Researcher: The target is a bacterial four helix bundle protein with this sequence: MEKTLKLGDKEYRLHSSLFTIIDYRNVFSTELFSDIKKLEKTKIKKESDLSTAIDTIFRIIYILQRPFNKQSYNDFLMSLDFSILSNHSELENLTNTIGEMLGTFQKGDSPKHPSKSK

The starting design is a 73-residue minibinder: SPEEAEERKENAEGISPKRSFRRMYLILFAVGLLIRLEALGSEEERQRLYDSITPAQQEMYDSVKAIYLARKQ

Structure prediction before any mutation:
């Protein structure tokens, strides 16, 4: 799946496929969906919880755009403008886009029945 | 138990299968809100903005603010 995402003044091409899962493991040495699950379950109570959560979120954005811009993760982070955090509609679009792009891998309960019942 | 009550509330609201990505939004929203509230000049404006957001947004913001305040110590 491919989409375009605008964050502040920058536009990113995003790609998701089986490659995304493998590329994430190779780059970060952890498993994409394990990190997503930990993000969902972690209570934000101390600084390390927050920094880990933020790191996971930006790792996901990074890995989706990495097929089109192979900069390092640190260079990617340094290129981001903090103003992206002040635009709530861009944040909502960002998270909806990630959800659409990765939701295909979480649709284990996709329709088992004919699509006519839409 | 508060955790059990919170789980029931989320289920009752009909949250989509994309719940993990909603949490990403809440975390980013809370950090952005903390920055914005720091820039406001009056406690009244800060309280009004806080009162206008959802309970889930308030809960995440409170957690992030507590971390920020502990760090200033």
């Amino acid at each position: 799946m491919e989409k375009t995402l605008k964050l502040g003044d920058k536009e990113y091409r995003l790609h998701s496929s089986l490659f995304t899962i493998i590329d994430y493991r190779n780059v970060f040495s952890t498993e994409l969906f394990s990190d997503i699950k930990k993000l969902e379950k972690t209570k934000i109570k101390k600084e390390s919880d927050l920094s880990t959560a933020i790191d996971t979120i930006f790792r996901i954005i990074y890995i989706l755009q990495r097929p089109f811009n192979k900069q390092s993760y640190n260079d990617f982070l340094m290129s981001l403008d903090f103003s992206i955090l002040s635009n709530h509609s861009e944040l909502e679009n960002l998270t909806n886009t990630i959800g659409e792009m990765l939701g295909t891998f979480q649709k284990g309960d996709s329709p088992k029945h004919p699509s006519k019942s839409k | 138990s508060p955790e059990e009550a919170e789980e029931r509330k989320e289920n009752a609201e009909g949250i989509s299968p994309k719940r993990s990505f909603r949490r990403m939004y809440l975390i980013l929203f809370a950090v952005g809100l903390l920055i914005r509230l720091e820039a406001l000049g009056s406690e009244e404006e800060r309280q009004r903005l806080y009162d206008s957001i959802t309970p889930a947004q308030q809960e995440m913001y409170d957690s992030v603010k507590a971390i920020y305040l502990a760090r200033k110590q």

How does it sit on the target?

Modeller: All the structures and outcomes here come from computational prediction, and none is a laboratory measurement. The binder lays helix 2 along a largely hydrophobic surface. Its Phe21, Met24, Ile27, Leu28 and Val31 meet target residues including Ile36, Leu39, Leu50, Ile57 and Leu91. From the same helix, Tyr25 and Phe29 lie along the target helix bearing His88 and Thr95, while Arg23 hydrogen bonds to the target backbone.

On binder helix 4, Met60, Val64, Ile67 and Arg71 cover the target from Ile44 to Leu50. Helix 1 adds a salt bridge from binder Glu3 to target Lys43.

Researcher: What does Ile67Tyr do, on the binder's helix 4?

Modeller: The variant is predicted to bind far worse. Ile67 rests against the target's Ile44, Lys45, Lys46 and Glu47, where a loop runs into a helix. With tyrosine, the binder cannot be placed reliably, so there are no new contacts to compare. The long, rigid aromatic side chain may not fit there. The starting design remains the template, meaning the best design so far, on which each mutation is made and judged.

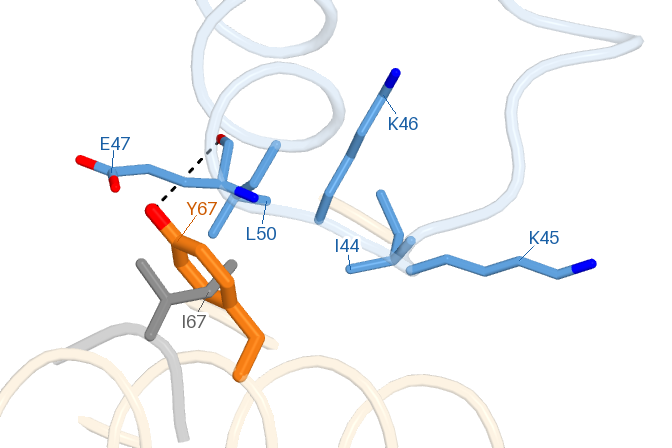
Ile67Tyr beside target Ile44, Lys45, Lys46 and Glu47, with the old side chain gray, the new one orange and target residues blue. Here and below, any dashes link polar atoms that lie close in one sampled model; only those that persist from model to model count as bonds in the text.

Researcher: And Ile67Lys at the same position?

Modeller: It is strongly disfavored by the calculation, and again no dependable arrangement of the complex emerges. Lysine replaces a branched hydrocarbon with a flexible, positively charged chain next to target Lys45 and Lys46. Charge repulsion and poorer packing against target Ile44 are both plausible causes. Ile67 stays.

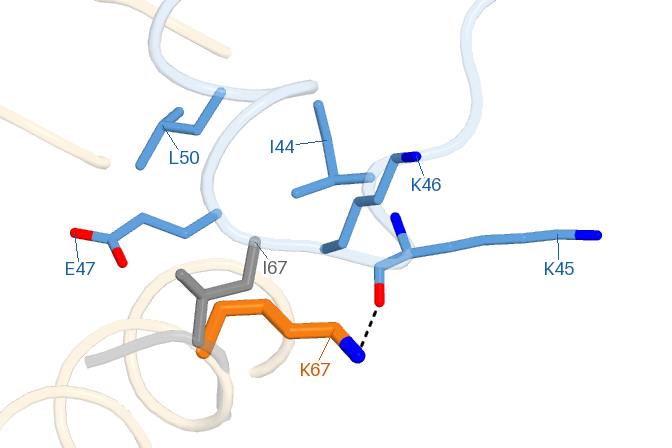
Ile67Lys with target Ile44, Lys45, Lys46 and Glu47.

Researcher: What about Glu13Phe, in the binder loop before helix 2?

Modeller: The predicted effect is positive, and this variant becomes the template. The glutamate has no lasting contact with the target, whereas phenylalanine settles against target Ile21 and Phe33. Nearby, binder Ile15 also gains contacts with target Phe33, Ile36 and Lys37. An aromatic ring suits this nonpolar patch better than a carboxylate, and it probably anchors the loop so that its neighbor can pack too.

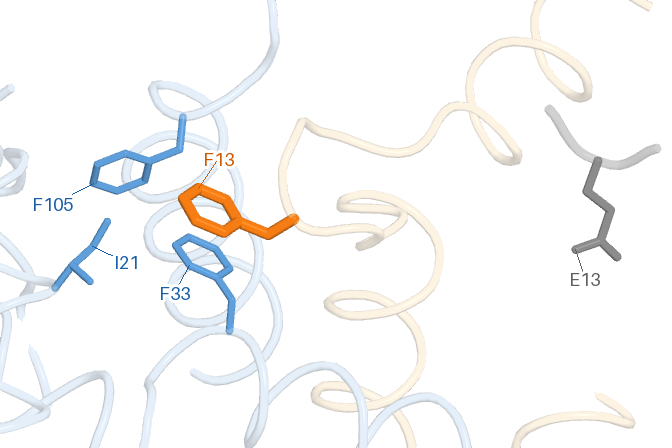
Glu13Phe with target Ile21, Phe33 and Phe105, the old binder superimposed on the new pose.

Researcher: How does Tyr25Val on helix 2 compare?

Modeller: It is inferior by the score, so Tyr25 is kept. In this template the tyrosine lies across target His88, Leu91, Glu92 and Thr95 and hydrogen bonds to His88. Valine reaches only Thr95. It seems too short to cover this face of the target helix, and its branching close to the backbone is generally less comfortable within a helix.

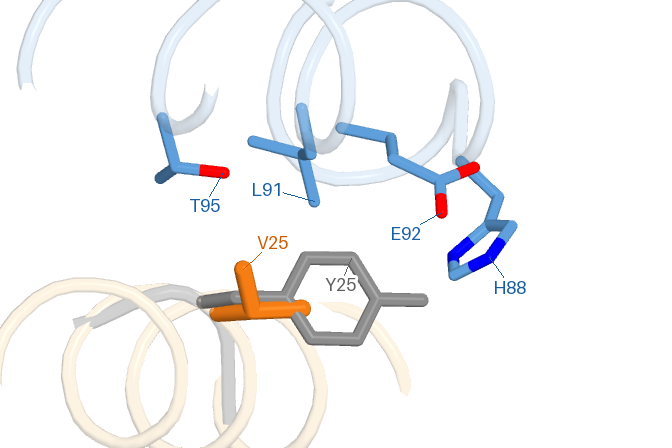
Tyr25Val with target His88, Leu91, Glu92 and Thr95.

Researcher: One turn further along, what happens with Phe29Asp?

Modeller: Predicted binding is about the same. The phenylalanine leans on target His88, while aspartate only grazes His88 and Leu91. Elsewhere, binder Val31 picks up target Leu85. Since a small charged residue can stand in for the ring, the ring's contact probably contributes little, or the new contact offsets its loss. The template keeps Phe29.

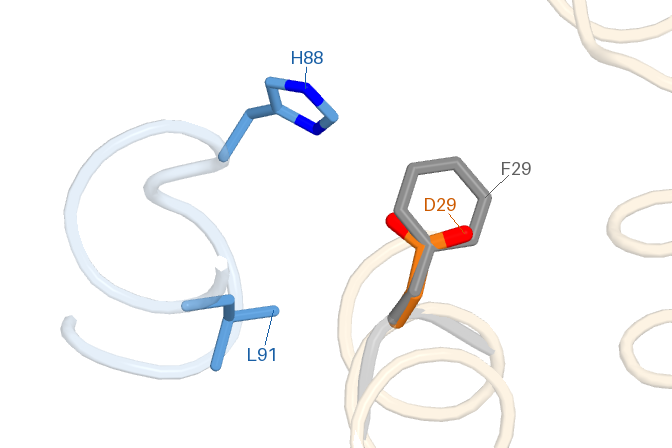
Phe29Asp with target His88 and Leu91.

Researcher: What is the effect of Arg23Lys, also on helix 2?

Modeller: This variant is predicted to bind better, and Lys23 is carried forward. Arginine hydrogen bonds to the backbone of target Leu39 and Thr42 and rests against Glu40. Lysine keeps these contacts, adds a bond to the Glu40 backbone and packs against Leu39. A target helix ends here, and the exposed carbonyls at such an end suit a positive group. Lysine may simply fit the site more snugly than arginine, though the comparison does not single out any one contact as the cause.

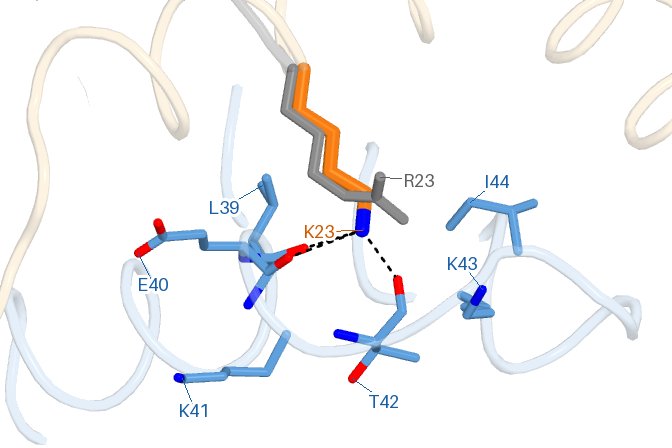
Arg23Lys with target Leu39, Glu40 and Thr42.

Researcher: And Arg19Gln, a turn earlier?

Modeller: The predicted effect is neutral. Arg19 lies against target Glu40 and forms a salt bridge with it, whereas the uncharged glutamine hardly reaches it. Water competes well for charged groups, which may be why losing this pair has no clear cost. Arg19 stays in the template.

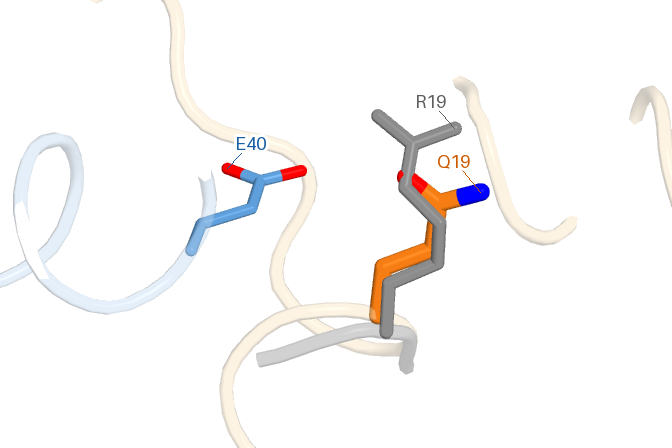
Arg19Gln with target Glu40.

Researcher: Back on helix 4, how does Ile67Gln fare?

Modeller: The calculation disfavors it. Glutamine hydrogen bonds to the backbone of target Lys45 and stays against Lys45 and Lys46, but it gives up isoleucine's contacts with Ile44 and Glu47. On helix 2, binder Lys23 also loses target Leu39, and binder Met24 loses target Ile60. The new hydrogen bond apparently cannot replace compact hydrophobic packing, which may help seat the whole binder. That reading fits the tyrosine and lysine variants too, and Ile67 is retained.

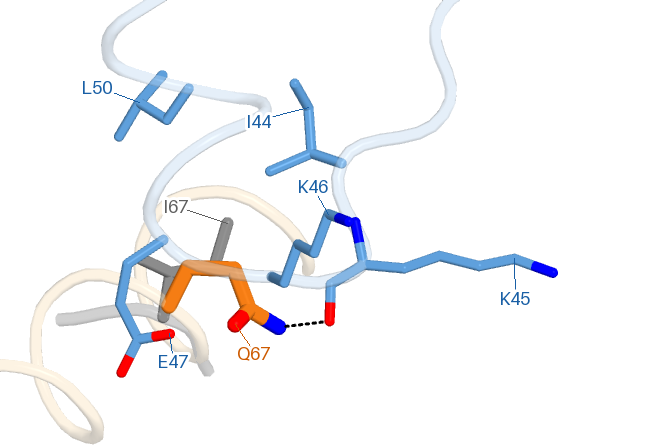
Ile67Gln with target Ile44, Lys45, Lys46 and Glu47.

Researcher: What does Lys23Tyr give?

Modeller: It is level with the template by the score, so Lys23 remains. Tyrosine still packs against target Leu39 and hydrogen bonds to the Thr42 backbone, but it lacks lysine's bonds to Leu39 and Glu40 and its packing against Glu40. Neither the positive charge nor those bonds appear essential, then. Lysine and tyrosine share the packing against Leu39 that arginine lacks, and that may be what matters.

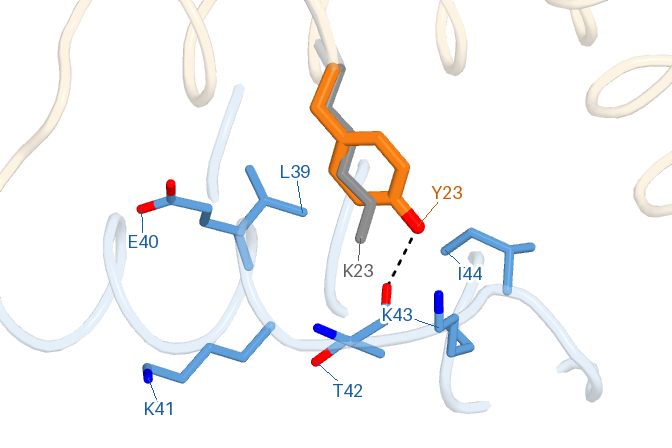
Lys23Tyr with target Leu39, Glu40 and Thr42.

Researcher: How about Tyr25Phe?

Modeller: The calculation has no real preference, and Tyr25 stays. In the current template, tyrosine covers target Leu91, Glu92 and Thr95 without its earlier hydrogen bond to His88. Phenylalanine covers the same residues and touches His88 as well. Set beside the valine variant, this suggests that the ring does the work and the hydroxyl is dispensable.

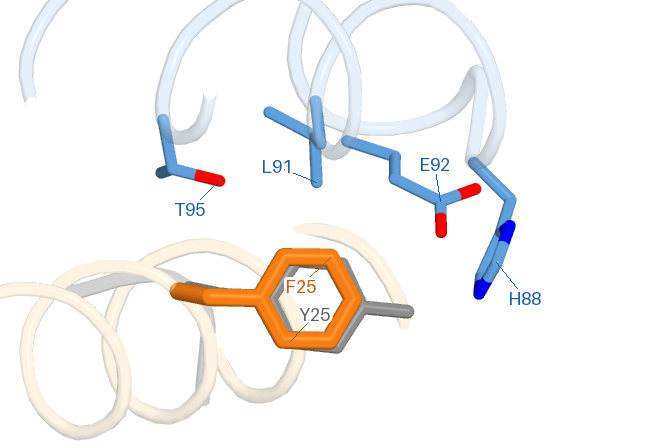
Tyr25Phe with target His88, Leu91, Glu92 and Thr95.

Researcher: What happens with Ala5Glu, on helix 1?

Modeller: Predicted binding is essentially unchanged. Neither alanine nor glutamate makes a persistent contact with the target, so the added charge presumably faces solvent. The mutation is not carried forward.

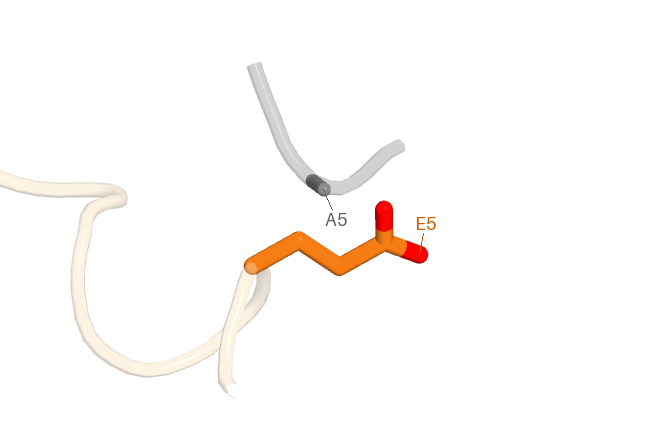
Ala5Glu, with no target residue near enough to be drawn.

Researcher: Returning to helix 2, what about Phe29Leu?

Modeller: The predicted effect is negative, and Phe29 is kept. Leucine preserves the contact with target His88 and adds one with Leu91. The contacts do not explain this result, especially as aspartate is tolerated while touching less. More hydrophobic contact does not guarantee a better prediction.

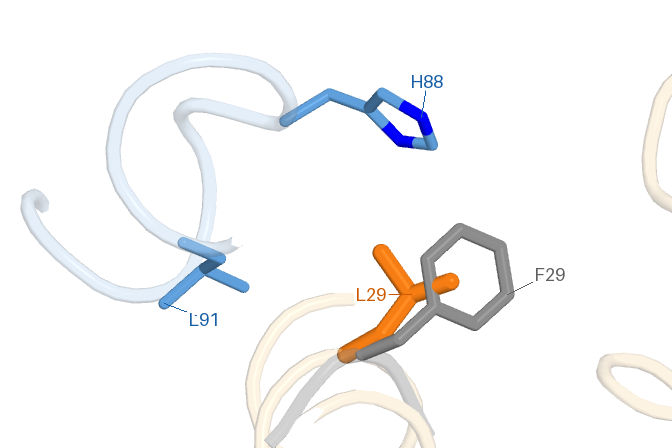
Phe29Leu with target His88 and Leu91.

Researcher: And Phe21Ala, on the same helix?

Modeller: It is predicted to bind far better and becomes the template. In the starting design Phe21 lies among target Ile36, Ile98, Gly99 and Leu102, but in the template receiving this mutation it sits against the more polar Thr95 and Asn96. Alanine only brushes Thr95 and Gly99, while binder Pro17, a turn earlier, comes to rest on target Gly99 and Leu102.

Glycine has no side chain, so another helix can approach closely there. The likely explanation is that the bulky ring holds the start of helix 2 away from the target, and alanine lets it settle.

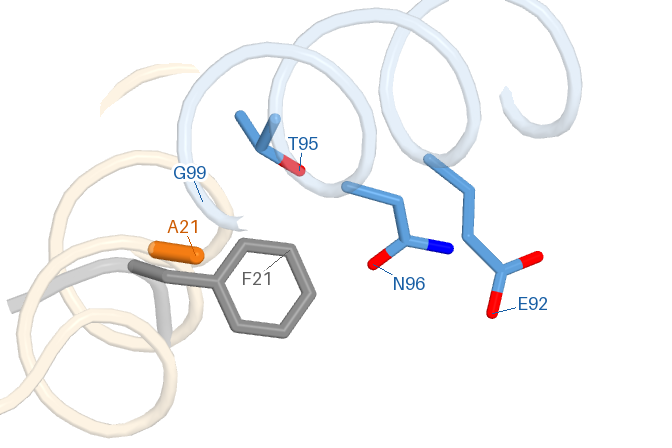
Phe21Ala with target Glu92, Thr95, Asn96 and Gly99.

Researcher: In the binder's loop, what does Ile15Val do?

Modeller: The two are about equal by the score. Valine is one carbon smaller but meets the same target residues, Phe33, Ile36 and Lys37. Either branched hydrophobic side chain seems enough for this patch, and the template keeps Ile15.

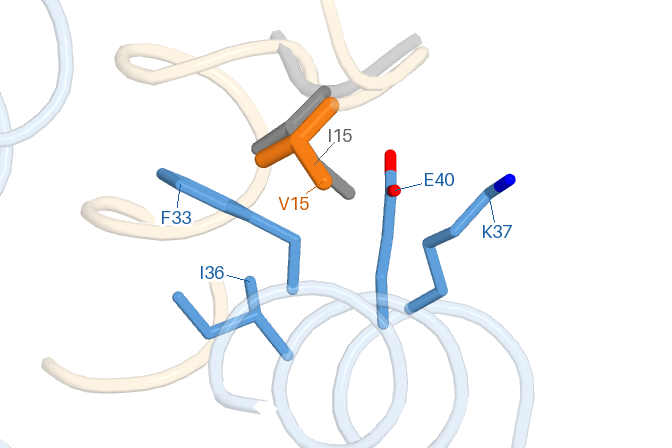
Ile15Val with target Phe33, Ile36 and Lys37.

Researcher: How does Ser20His turn out, early in helix 2?

Modeller: That variant is predicted to bind worse. Serine makes only glancing contact with target Ile36 and Glu40, while histidine presses against Ile36, Leu39 and Leu102. Binder Phe13 gains a backbone hydrogen bond to target Lys37, and binder Met24 and Leu28 gain target Thr95 and Phe58, respectively. However, binder Pro17 loses target Gly103, and binder Lys23 no longer packs against target Leu39 and Glu40. The larger side chain may act as a wedge that shifts its neighbors out of place. Ser20 stays.

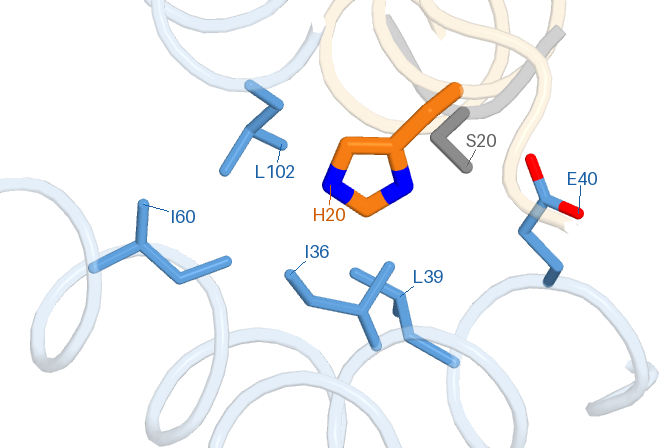
Ser20His with target Ile36, Leu39, Glu40 and Leu102.

Researcher: What about Arg71Leu, on helix 4?

Modeller: It is neither favored nor disfavored by the calculation. Arginine lies against target Glu47 and forms a salt bridge with it, and leucine keeps only the packing. As at binder position 19, the charge pair seems to add little. Arg71 is retained.

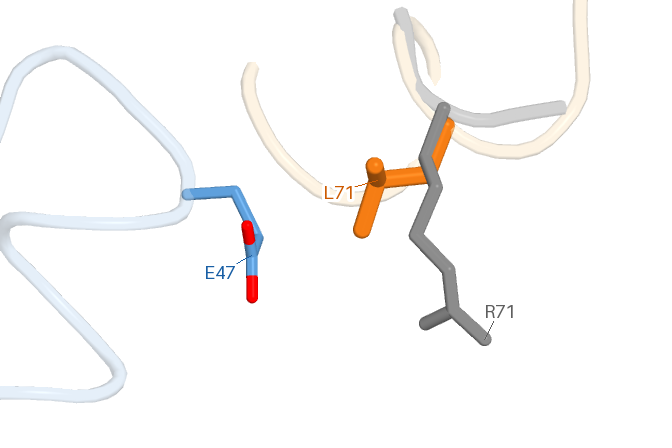
Arg71Leu with target Glu47.

Researcher: How does Phe29Trp compare?

Modeller: By the score it is inferior, so Phe29 remains. In this template the phenylalanine only skims target His88 and Leu91. Tryptophan makes fuller contact with His88, and binder Ile67 gains target Leu50, so the contacts offer no clear cause. As with leucine, a closer hydrophobic contact from this position brings no predicted benefit.

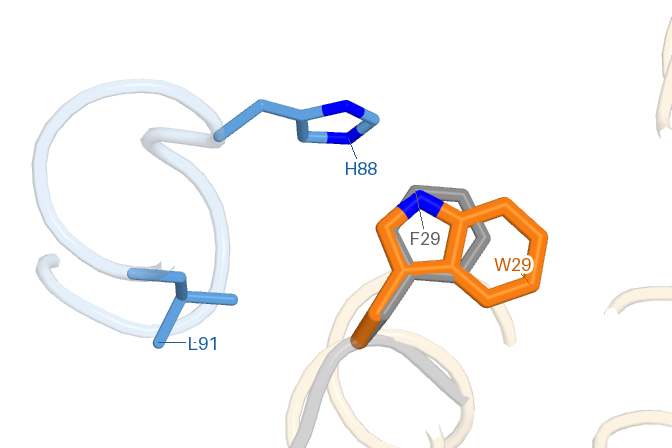
Phe29Trp with target His88 and Leu91.

Researcher: And Glu10Val, in the loop after helix 1?

Modeller: There is no appreciable predicted effect, and Glu10 stays. The glutamate has only a marginal contact with target Lys107, and valine finds no regular partner. A hydrophobic loop residue presumably helps only where it has a surface to reach, as binder Phe13 does.

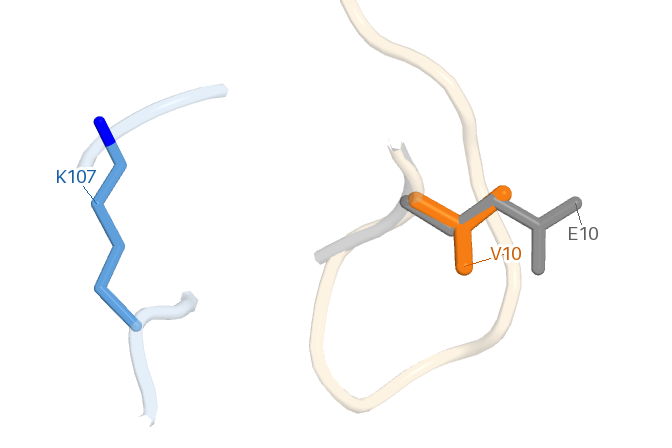
Glu10Val with target Lys107.

Researcher: Which design ranks highest overall?

Modeller: The one carrying Glu13Phe, Arg23Lys and Phe21Ala. It is predicted to bind far better than the starting design, and its interface is modelled with confidence. Its loop also engages target Phe105, through packing by binder Asn11 and Phe13 and a backbone-to-backbone hydrogen bond from binder Ala12. Its sequence is: SPEEAEERKENAFGISPKRSARKMYLILFAVGLLIRLEALGSEEERQRLYDSITPAQQEMYDSVKAIYLARKQ

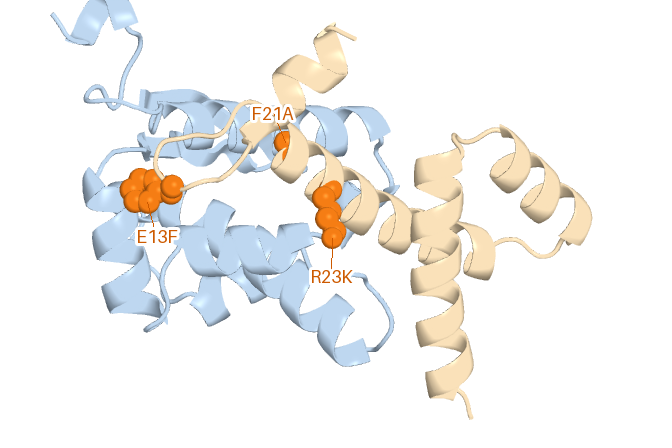
The whole final complex, with the target pale blue, the binder pale orange and the side chains that differ from the start as orange spheres.

Researcher: So what does this target want from a binder?

Modeller: The predictions favor a hydrophobic helix 2 held close to the target, supported by the preceding loop and by helix 4. Binder Met24, Ile27 and Leu28 form the center around target Ile57, though no variant tests them. In the loop, the preference is for phenylalanine at 13 and isoleucine or valine at 15, around target Phe33. Small side chains are favored at binder positions 20 and 21, probably so that Pro17 can lie against the target near Gly99. Position 23 does well with lysine or tyrosine against target Leu39, position 25 with an aromatic ring, and position 67 with isoleucine against the target's Ile44 loop.

The predictions argue against bulk at 20 or 21, valine at 25, leucine or tryptophan at 29, and glutamine or especially tyrosine or lysine at 67. They are largely indifferent to the mutations at 5 and 10 and to losing the salt bridge at either 19 or 71. Overall, they favor well-fitted nonpolar packing, with enough room for the helices to approach each other.